Nanobody design against a cysteine-rich CPCC domain protein

A leucine in a loop, flanked by two alanines, marks the binding site on the target, a cysteine-rich CPCC domain-containing protein from Bacillota. The binder is a 125-residue nanobody. However plausible they look, the structures and binding effects described here are computed predictions, not measurements.

Target sequence: MKKRRKLYLPDNNCSNLSEETEVVGNAPCPCCEFFTIPNDGDALAYICPVCFWEIDFFIQSEKETSDQNHGLSLSGARNNYIKYGAVMPELKIYCRSPKESEFPRK

Starting nanobody: QVQLVESGGGSVQAGGSLRLSCAASGSTFSIYVFGWFRQAPGKEREGVAALYTSDGRTYYANSVKGRFTVSLDNAKNTVYLQMNSLKPEDTALYYCAAVVKYPYDGRPRYYNRYWGQGTQVTVSA

Here is the predicted structure of the unmutated complex.
């Protein structure tokens, strides 16, 4: 019997918010590897704006499923990003392209 | 700005229980996630539990699942960590954290994390 995945969607109820303040990433996202994660990776619950992976301090391996991430493992999310451009195809519309400053450094 | 004050720490024998509290004040309507972290001597800080304020979702480290419960009293802006069946390896300095961002409208806009000063939990054999 196939397990149902939970899909957590962004809340759009606050459309009247003031001008955004950009987050400055300085650590690689575990899923897409762009430097989108702030605080040197110490960013509980932060959602990567490029692939939509939510930082999960409670999983202990790439193969462990993350309830914060729709029941995906990190391995599964990486494969989905390659295939769909986001951790889940339904979330692609919320993703943006990486900024020049977010590309991995050599 | 958010201030967090933890309380409820102390010494207890193995098998006992403690309830930690974290009272939030200031701009509390912007709190998106409450988190509990702990750091034992000589170890890295680790996540223990998290609670998302929008829908009440909770998450736990594998080492505490079934023993610890995180909950929120919205009226008091206070998050709790109920710790049951305590073990000596639960001995640590426990920190409350609050993640503040604007409600998500399809893009992250702002991310800050605030910490309490910590409360000590000591579990003796």
């Amino acid at each position: 019997m196939k397990k149902r995945r939970k899909l957590y969607l962004p809340d759009n109820n606050c459309s009247n918010l003031s001008e955004e303040t950009e987050v400055v990433g300085n650590a690689p996202c575990p899923c897409c590897e762009f430097f989108t994660i702030p605080n040197d990776g110490d960013a509980l619950a932060y959602i990567c704006p490029v692939c939509f992976w939510e930082i999960d301090f409670f999983i202990q391996s790439e193969k462990e499923t993350s309830d914060q991430n729709h029941g995906l493992s990190l391995s599964g999310a990486r494969n989905n990003y390659i295939k769909y451009g986001a951790v889940m195809p339904e979330l692609k519309i919320y993703c943006r392209s990486p900024k020049e400053s977010e590309f991995p450094r050599k | 700005q958010v201030q967090l004050v933890e309380s409820g720490g102390g010494s207890v024998q193995a098998g006992g229980s403690l309830r930690l509290s974290c009272a939030a004040s200031g701009s509390t309507f912007s709190i998106y996630v409450f988190g509990w972290f702990r750091q034992a001597p000589g170890k890295e800080r680790e996540g223990v539990a998290a609670l998302y304020t929008s829908d009440g979702r909770t998450y736990y480290a594998n080492s505490v699942k079934g023993r610890f419960t995180v909950s929120l009293d919205n009226a008091k802006n206070t998050v709790y960590l109920q710790m049951n069946s305590l073990k000596p390896e639960d001995t640590a300095l426990y920190y409350c954290a609050a993640v503040v961002k604007y409600p998500y409208d399809g893009r992250p806009r702002y991310y800050n994390r605030y910490w309490g000063q910590g409360t000590q939990v000591t579990v003796s054999a």

Numbering is sequential along each chain rather than by an antibody scheme, and the leucine is target L44. Residues not marked as the target's belong to the nanobody. Each mutant is made from and compared with the working design, the best so far.

1. Is binding diminished by V to I at position 33 with D to H at position 105? Result: Yes, it is predicted to be diminished. V33 in CDR1 grazes target L44 and A45, and D105 in CDR3 grazes target D11. The mutant cannot be placed reliably on the target, so its contacts offer no explanation.

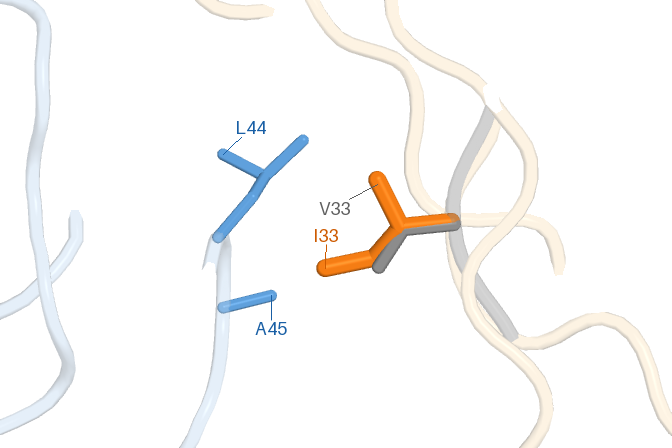
V to I at position 33, overlaid on the earlier pose, with the old side chain gray, the new one orange and target L44 and A45 blue. Dashes in these pictures mark polar contacts in a single prediction; a bond that most other predictions lack is treated as absent in the text.

2. Is G to M at position 35 with Y to L at position 110 harmful or helpful? Result: Harmful, the prediction suggests. G35 in CDR1 lightly contacts target L44, as Y110 in CDR3 does target V23. No dependable pose emerges, so neither change can be singled out.

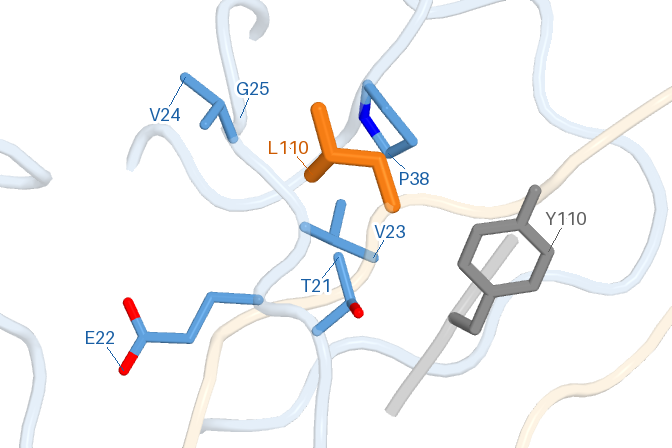
Y to L at position 110, overlaid on the earlier pose, with target T21 through G25 and P38.

3. I need a binder at least as good as the working design. Does R to Q at position 113 clear that bar? Result: Yes, and it is predicted to surpass it. R113 in CDR3 forms a salt bridge with target D42 and a hydrogen bond to its backbone. Glutamine keeps the backbone bond, replaces the salt bridge with a hydrogen bond and also bonds to the backbone of target L44. A shorter, neutral amide seems to fit this loop better, and the change is kept.

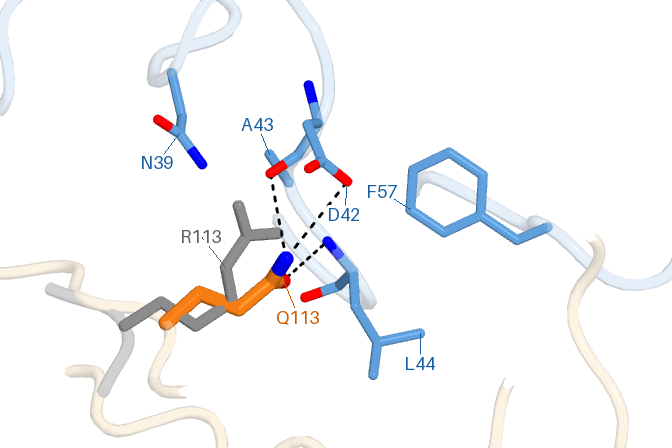
R to Q at position 113, with target D42, A43 and L44.

4. Is binding diminished by V to A at position 33 with K to R at position 101? Result: No; predicted binding is enhanced. V33 rests against target L44 in the working design, whereas alanine only brushes target A45, against which Y32 now settles. In CDR3, arginine preserves lysine's hydrogen bond to the backbone of target A45. The smaller residue may let CDR1 sit closer, but the credit cannot be divided. Both changes carry forward.

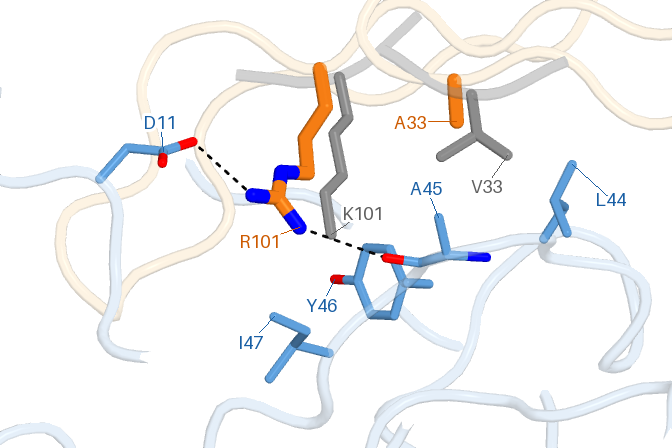
K to R at position 101 and V to A at position 33, with target D11 and L44 through I47.

5. Is Y to V at position 32 with R to Y at position 107 harmful or helpful? Result: Harmful, as modelled. Valine gives up the CDR1 tyrosine's contact with target A45, while position 107 in CDR3 moves from target E22 to target P49 and R96. The pose shifts, parting P103 from target C14 and R109 from target L17. These losses may outweigh the new packing.

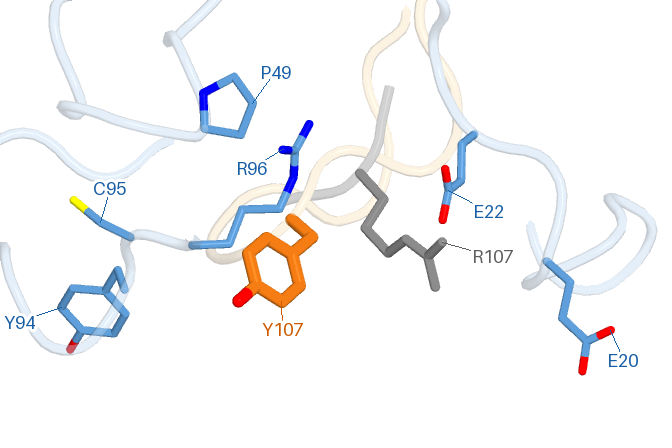
R to Y at position 107, with target E22, P49 and R96.

6. Does A to L at position 33 with Y to F at position 52 at least equal the working design? Result: No, it is predicted to fall short. Leucine, like alanine, only skims target A45. Y52 in CDR2 lies against target A45 and E54 and hydrogen-bonds to target E54 and Q68, while phenylalanine merely leans on target Q68. The missing hydroxyl is a plausible cost, even though R101 gains a salt bridge to target E54 in the shifted pose.

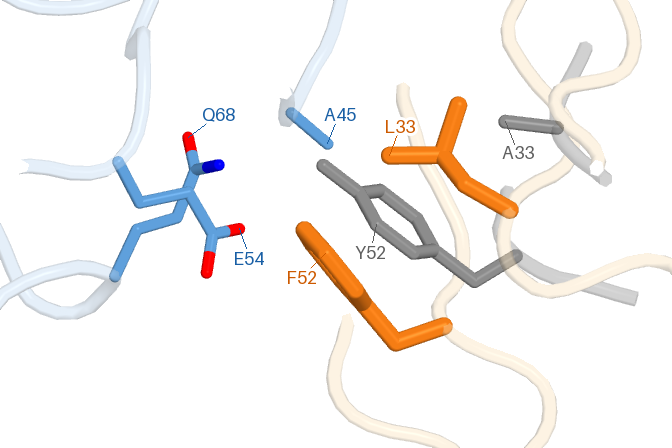
Y to F at position 52 and A to L at position 33, with target A45, E54 and Q68.

7. Is binding diminished by Y to D at position 32 with R to P at position 57? Result: Yes, it is expected to weaken. Aspartate loses the contact with target A45, and proline in CDR2 trades arginine's packing against target Y8 for a faint touch on target R5. That positive residue also ends up near R101, which may repel it. Both replacements of Y32 lose the same contact, hinting that its ring matters, though neither is tested alone.

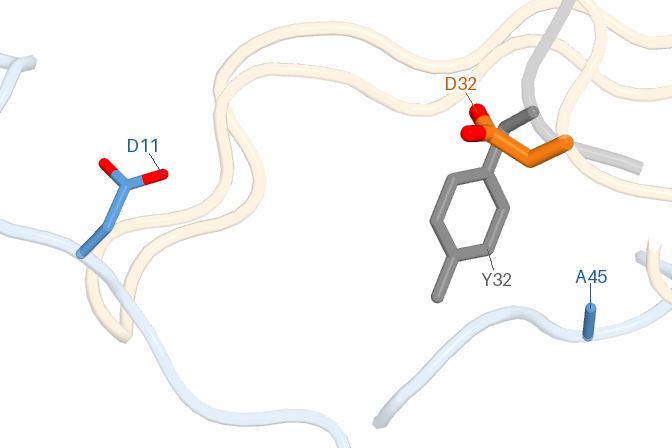
Y to D at position 32, with target D11 and A45.

8. Is Y to N at position 52 with R to N at position 109 harmful or helpful? Result: Very harmful, by prediction. N52 meets target F58 and lacks the tyrosine's hydrogen bonds. Position 109 in CDR3 leaves target L17 and E19 to bond with target E54, H70 and the backbone of target Q68. The nanobody sits differently altogether, so these new bonds probably belong to a poorer overall fit.

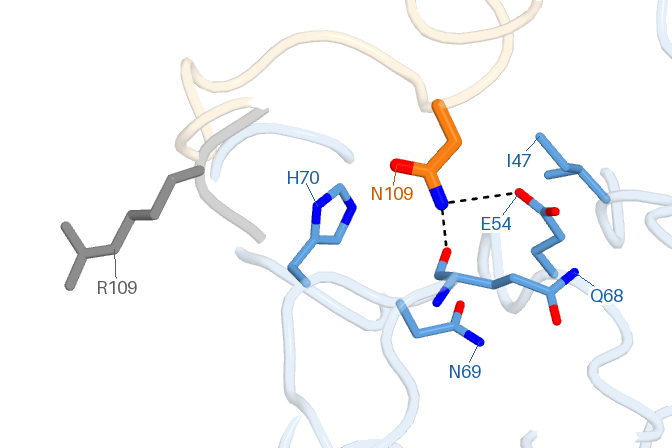
R to N at position 109, with the old binder overlaid on the new pose beside target E54, Q68 and H70.

9. Does F to Y at position 34 with R to V at position 107 clear the bar set by the working design? Result: Yes, and in the prediction it surpasses it. Either ring at position 34 in CDR1 hardly reaches target L44. Valine exchanges arginine's contact with target E22 for target F52 and Y94, whose rings plausibly suit a compact hydrophobic group. As the pose shifts, A33 and A50 close on target L44, F37 moves from it to target D42, and Y52 loses its packing on target A45 and its bond to target E54. Both changes are kept, with neither's share isolated.

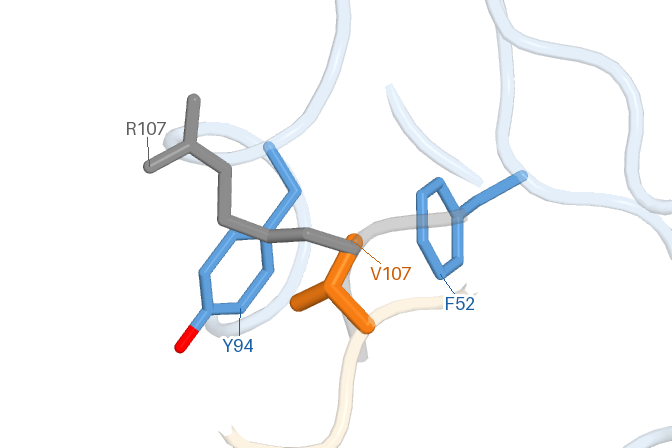
R to V at position 107, with the old binder overlaid on the new pose beside target F52 and Y94.

10. Is binding diminished by N to K at position 112? Result: No, predicted binding is about the same. N112 in CDR3 only brushes target T21, and lysine finds no lasting partner, so little seems to be at stake. The working design keeps asparagine.

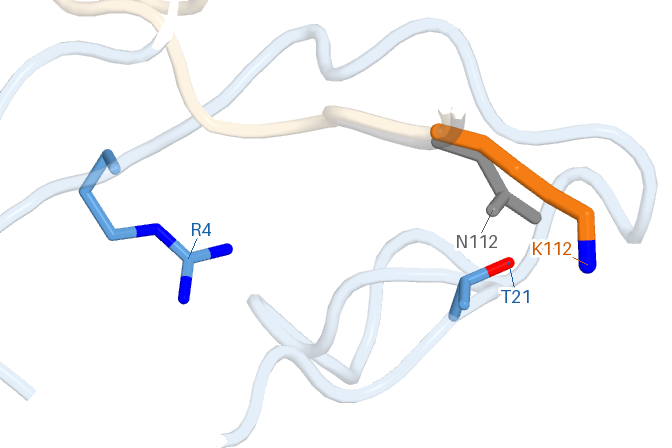
N to K at position 112, with target R4 and T21.

11. Is Y to S at position 59 with Y to I at position 110 harmful or helpful? Result: Harmful, as computed. Y59 in CDR2 lies against target F58 and D67 and hydrogen-bonds to target D67 and Q68. Serine, probably too short for that span, retains only target F58, and isoleucine loses Y110's contact with target T21. In the shifted pose, R57 swaps a salt bridge with target D67 for a hydrogen bond to target Q68.

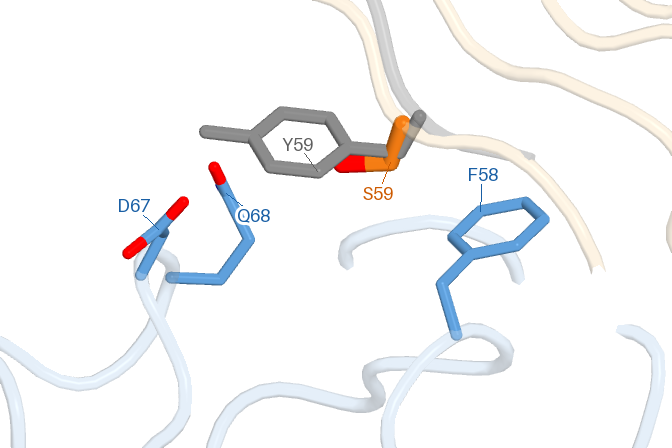
Y to S at position 59, with target F58, D67 and Q68.

12. I need to match the working design or better it. Does Y to D at position 104 manage that? Result: No, it is expected to fall short. Neither residue at this CDR3 position holds a steady target contact, so the effect looks indirect. The pose shifts, and Y52 regains target A45 and E54, but A33 and A50 release target L44 and F37 leaves target D42.

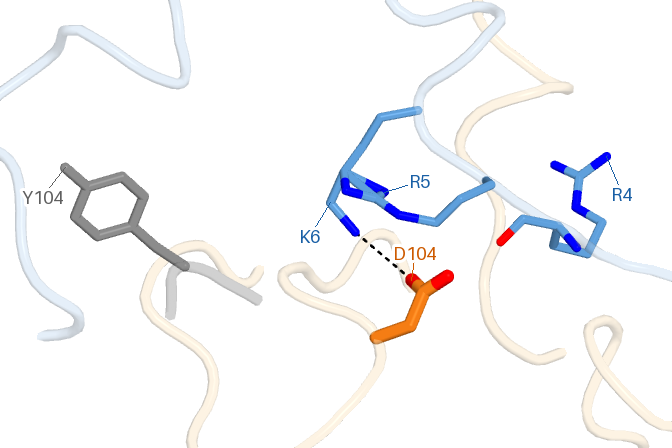
Y to D at position 104, with the old binder overlaid on the new pose beside target R4, R5 and K6.

13. Is binding diminished by Y to I at position 52 with V to W at position 99? Result: Yes, the predicted loss is large. Isoleucine gives up Y52's packing against target Q68 and only skims target A45. V99 in CDR3 contacts target L44; tryptophan does too, while reaching target F57 and bonding to the backbone of target D42. The pose is different, however, suggesting that the earlier fit may have no room for so large a ring.

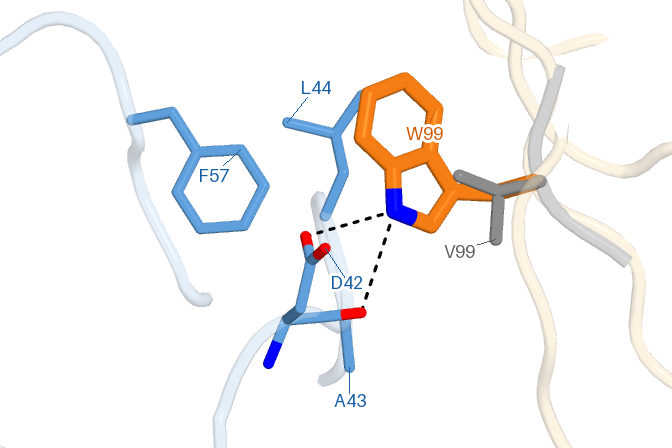
V to W at position 99, with the old binder overlaid on the new pose beside target D42, L44 and F57.

14. Is Y to G at position 34 harmful or helpful? Result: Very harmful, as modelled. Both residues make only marginal contact with target L44, so direct contacts do not explain it. The pose shifts, A50 leaves target L44, and Y59 loses its bonds to target D67 and Q68. The ring may brace the nanobody's own structure, which flexible glycine cannot do.

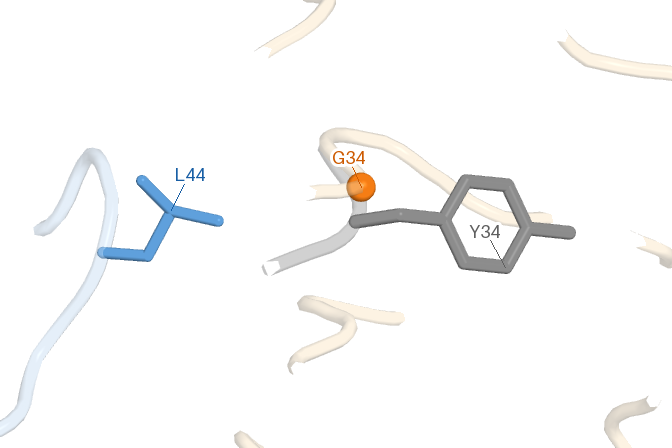
Y to G at position 34, with target L44.

15. Does Y to N at position 110 with Y to I at position 111 measure up to the working design? Result: No, its predicted binding falls short. Y111 in CDR3 nestles against target A43, L44 and Y46 and hydrogen-bonds to the backbone of target L44. Isoleucine sustains none of this, which is the likeliest cost. Position 110 moves from target T21 to target Y46, and the shifted pose takes A33 and A50 off target L44.

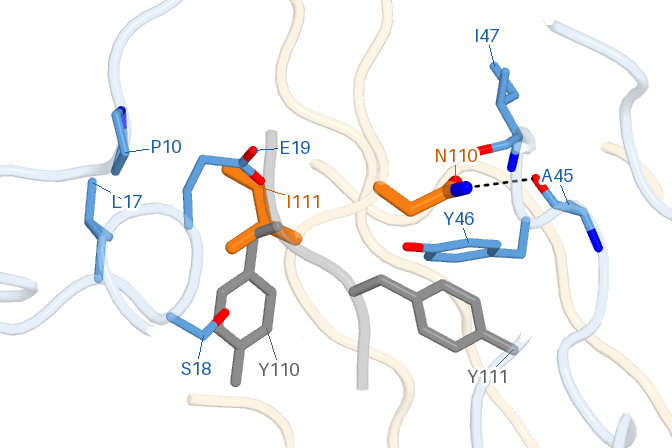
Y to I at position 111 and Y to N at position 110, with target A45, Y46 and I47.

16. Is binding diminished by Y to D at position 34? Result: Yes, it is predicted to drop sharply. Aspartate, like tyrosine, scarcely meets target L44, yet the pose shifts, separating A33 and A50 from that leucine and F37 from target D42. Together with the glycine mutant, this points to a structural role for the aromatic ring.

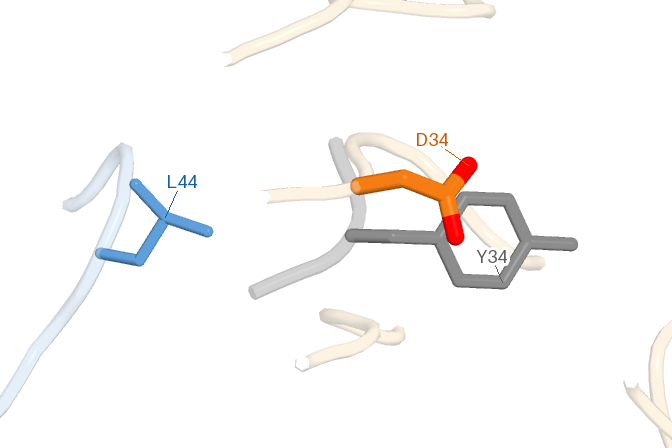
Y to D at position 34, with target L44.

17. Is Y to F at position 110 with Q to T at position 113 harmful or helpful? Result: Very harmful, the computation suggests. Phenylalanine leaves target T21 and just grazes target V23. Threonine only brushes target N39, losing glutamine's packing against target A43 and its bonds to the backbone of target D42 and L44, probably for lack of reach. A33 and A50 also slip off target L44 as the pose shifts.

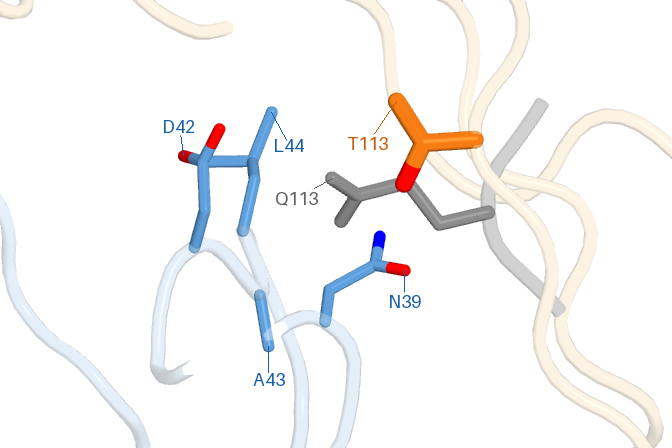
Q to T at position 113, with target N39, D42, A43 and L44.

18. Does Y to I at position 104 with N to L at position 112 reach the working design's standard? Result: Yes, it is predicted to roughly match it. Isoleucine skims target C14 and S18, where tyrosine has no steady partner, and leucine firms up asparagine's light contact with target T21. With a shift in pose, P108 meets target F52 and R109 bonds to the backbone of target Y94. The added contacts bring no clear gain, and neither change is kept.

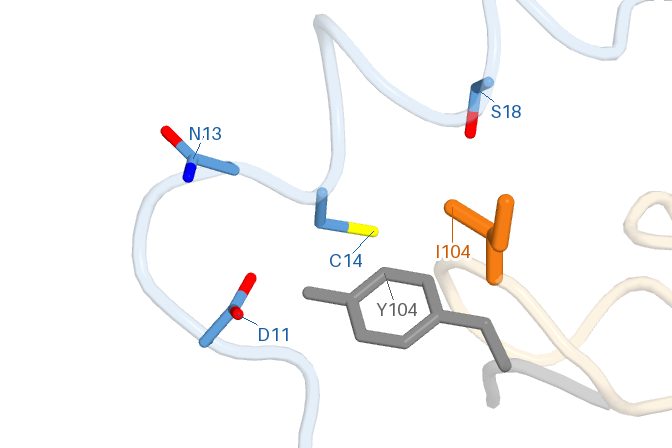
Y to I at position 104, with target C14 and S18.

19. Is binding diminished by G to Y at position 35 with Y to W at position 59? Result: Yes, modelled binding is diminished. Y35 presses against target L44 and F58, where glycine makes little contact. Tryptophan keeps target F58 but loses Y59's bonds to target D67 and Q68. The pose shifts, with F37 replacing A33 and A50 against target L44, so both crowding and the missing hydroxyl may contribute.

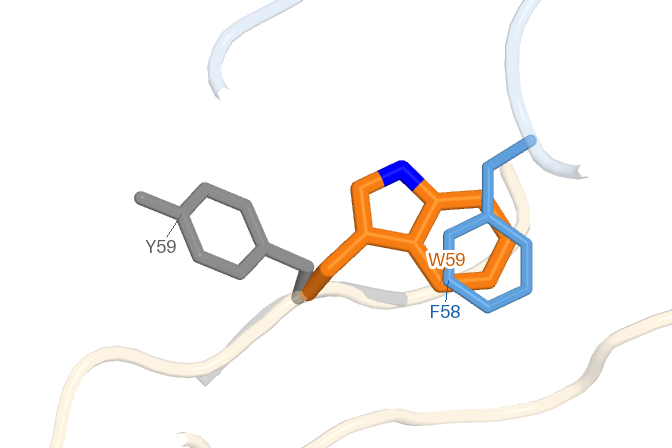
Y to W at position 59, with the old binder overlaid on the new pose beside target F58.

The best design overall is mutant 9, predicted to be far better than the start, with a confidently modelled interface. It carries V to A at position 33, F to Y at position 34, K to R at position 101, R to V at position 107 and R to Q at position 113.

Final sequence: QVQLVESGGGSVQAGGSLRLSCAASGSTFSIYAYGWFRQAPGKEREGVAALYTSDGRTYYANSVKGRFTVSLDNAKNTVYLQMNSLKPEDTALYYCAAVVRYPYDGVPRYYNQYWGQGTQVTVSA

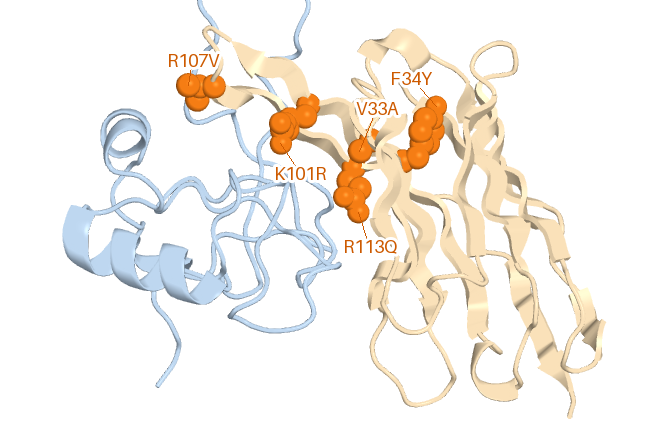
The final complex, with the target pale blue, the binder pale orange and side chains that differ from the start as orange spheres.

What does this target want from a binder? The predictions favor small hydrophobic side chains around target L44, supplied by A33, A50 and V99, with Y111 and Q113 hydrogen-bonding to the backbone of that loop. Around this center they favor Y32 against target A45, a compact hydrophobic residue at position 107 against target F52 and Y94, and a tyrosine at position 59 that can both lie against target F58 and bond to target D67 and Q68. In the final model, R45, R57 and R101 pair with the acidic target residues D42, D67 and E54, respectively.

The predictions also favor an aromatic residue at position 34, despite its scant target contact, while position 112 is tolerant. They argue against aspartate at position 104. Less certainly, because those changes come in pairs, they argue against added bulk at positions 33, 35 and 99, a shorter side chain at position 113, and replacing the tyrosines at positions 32, 52, 59, 110 and 111.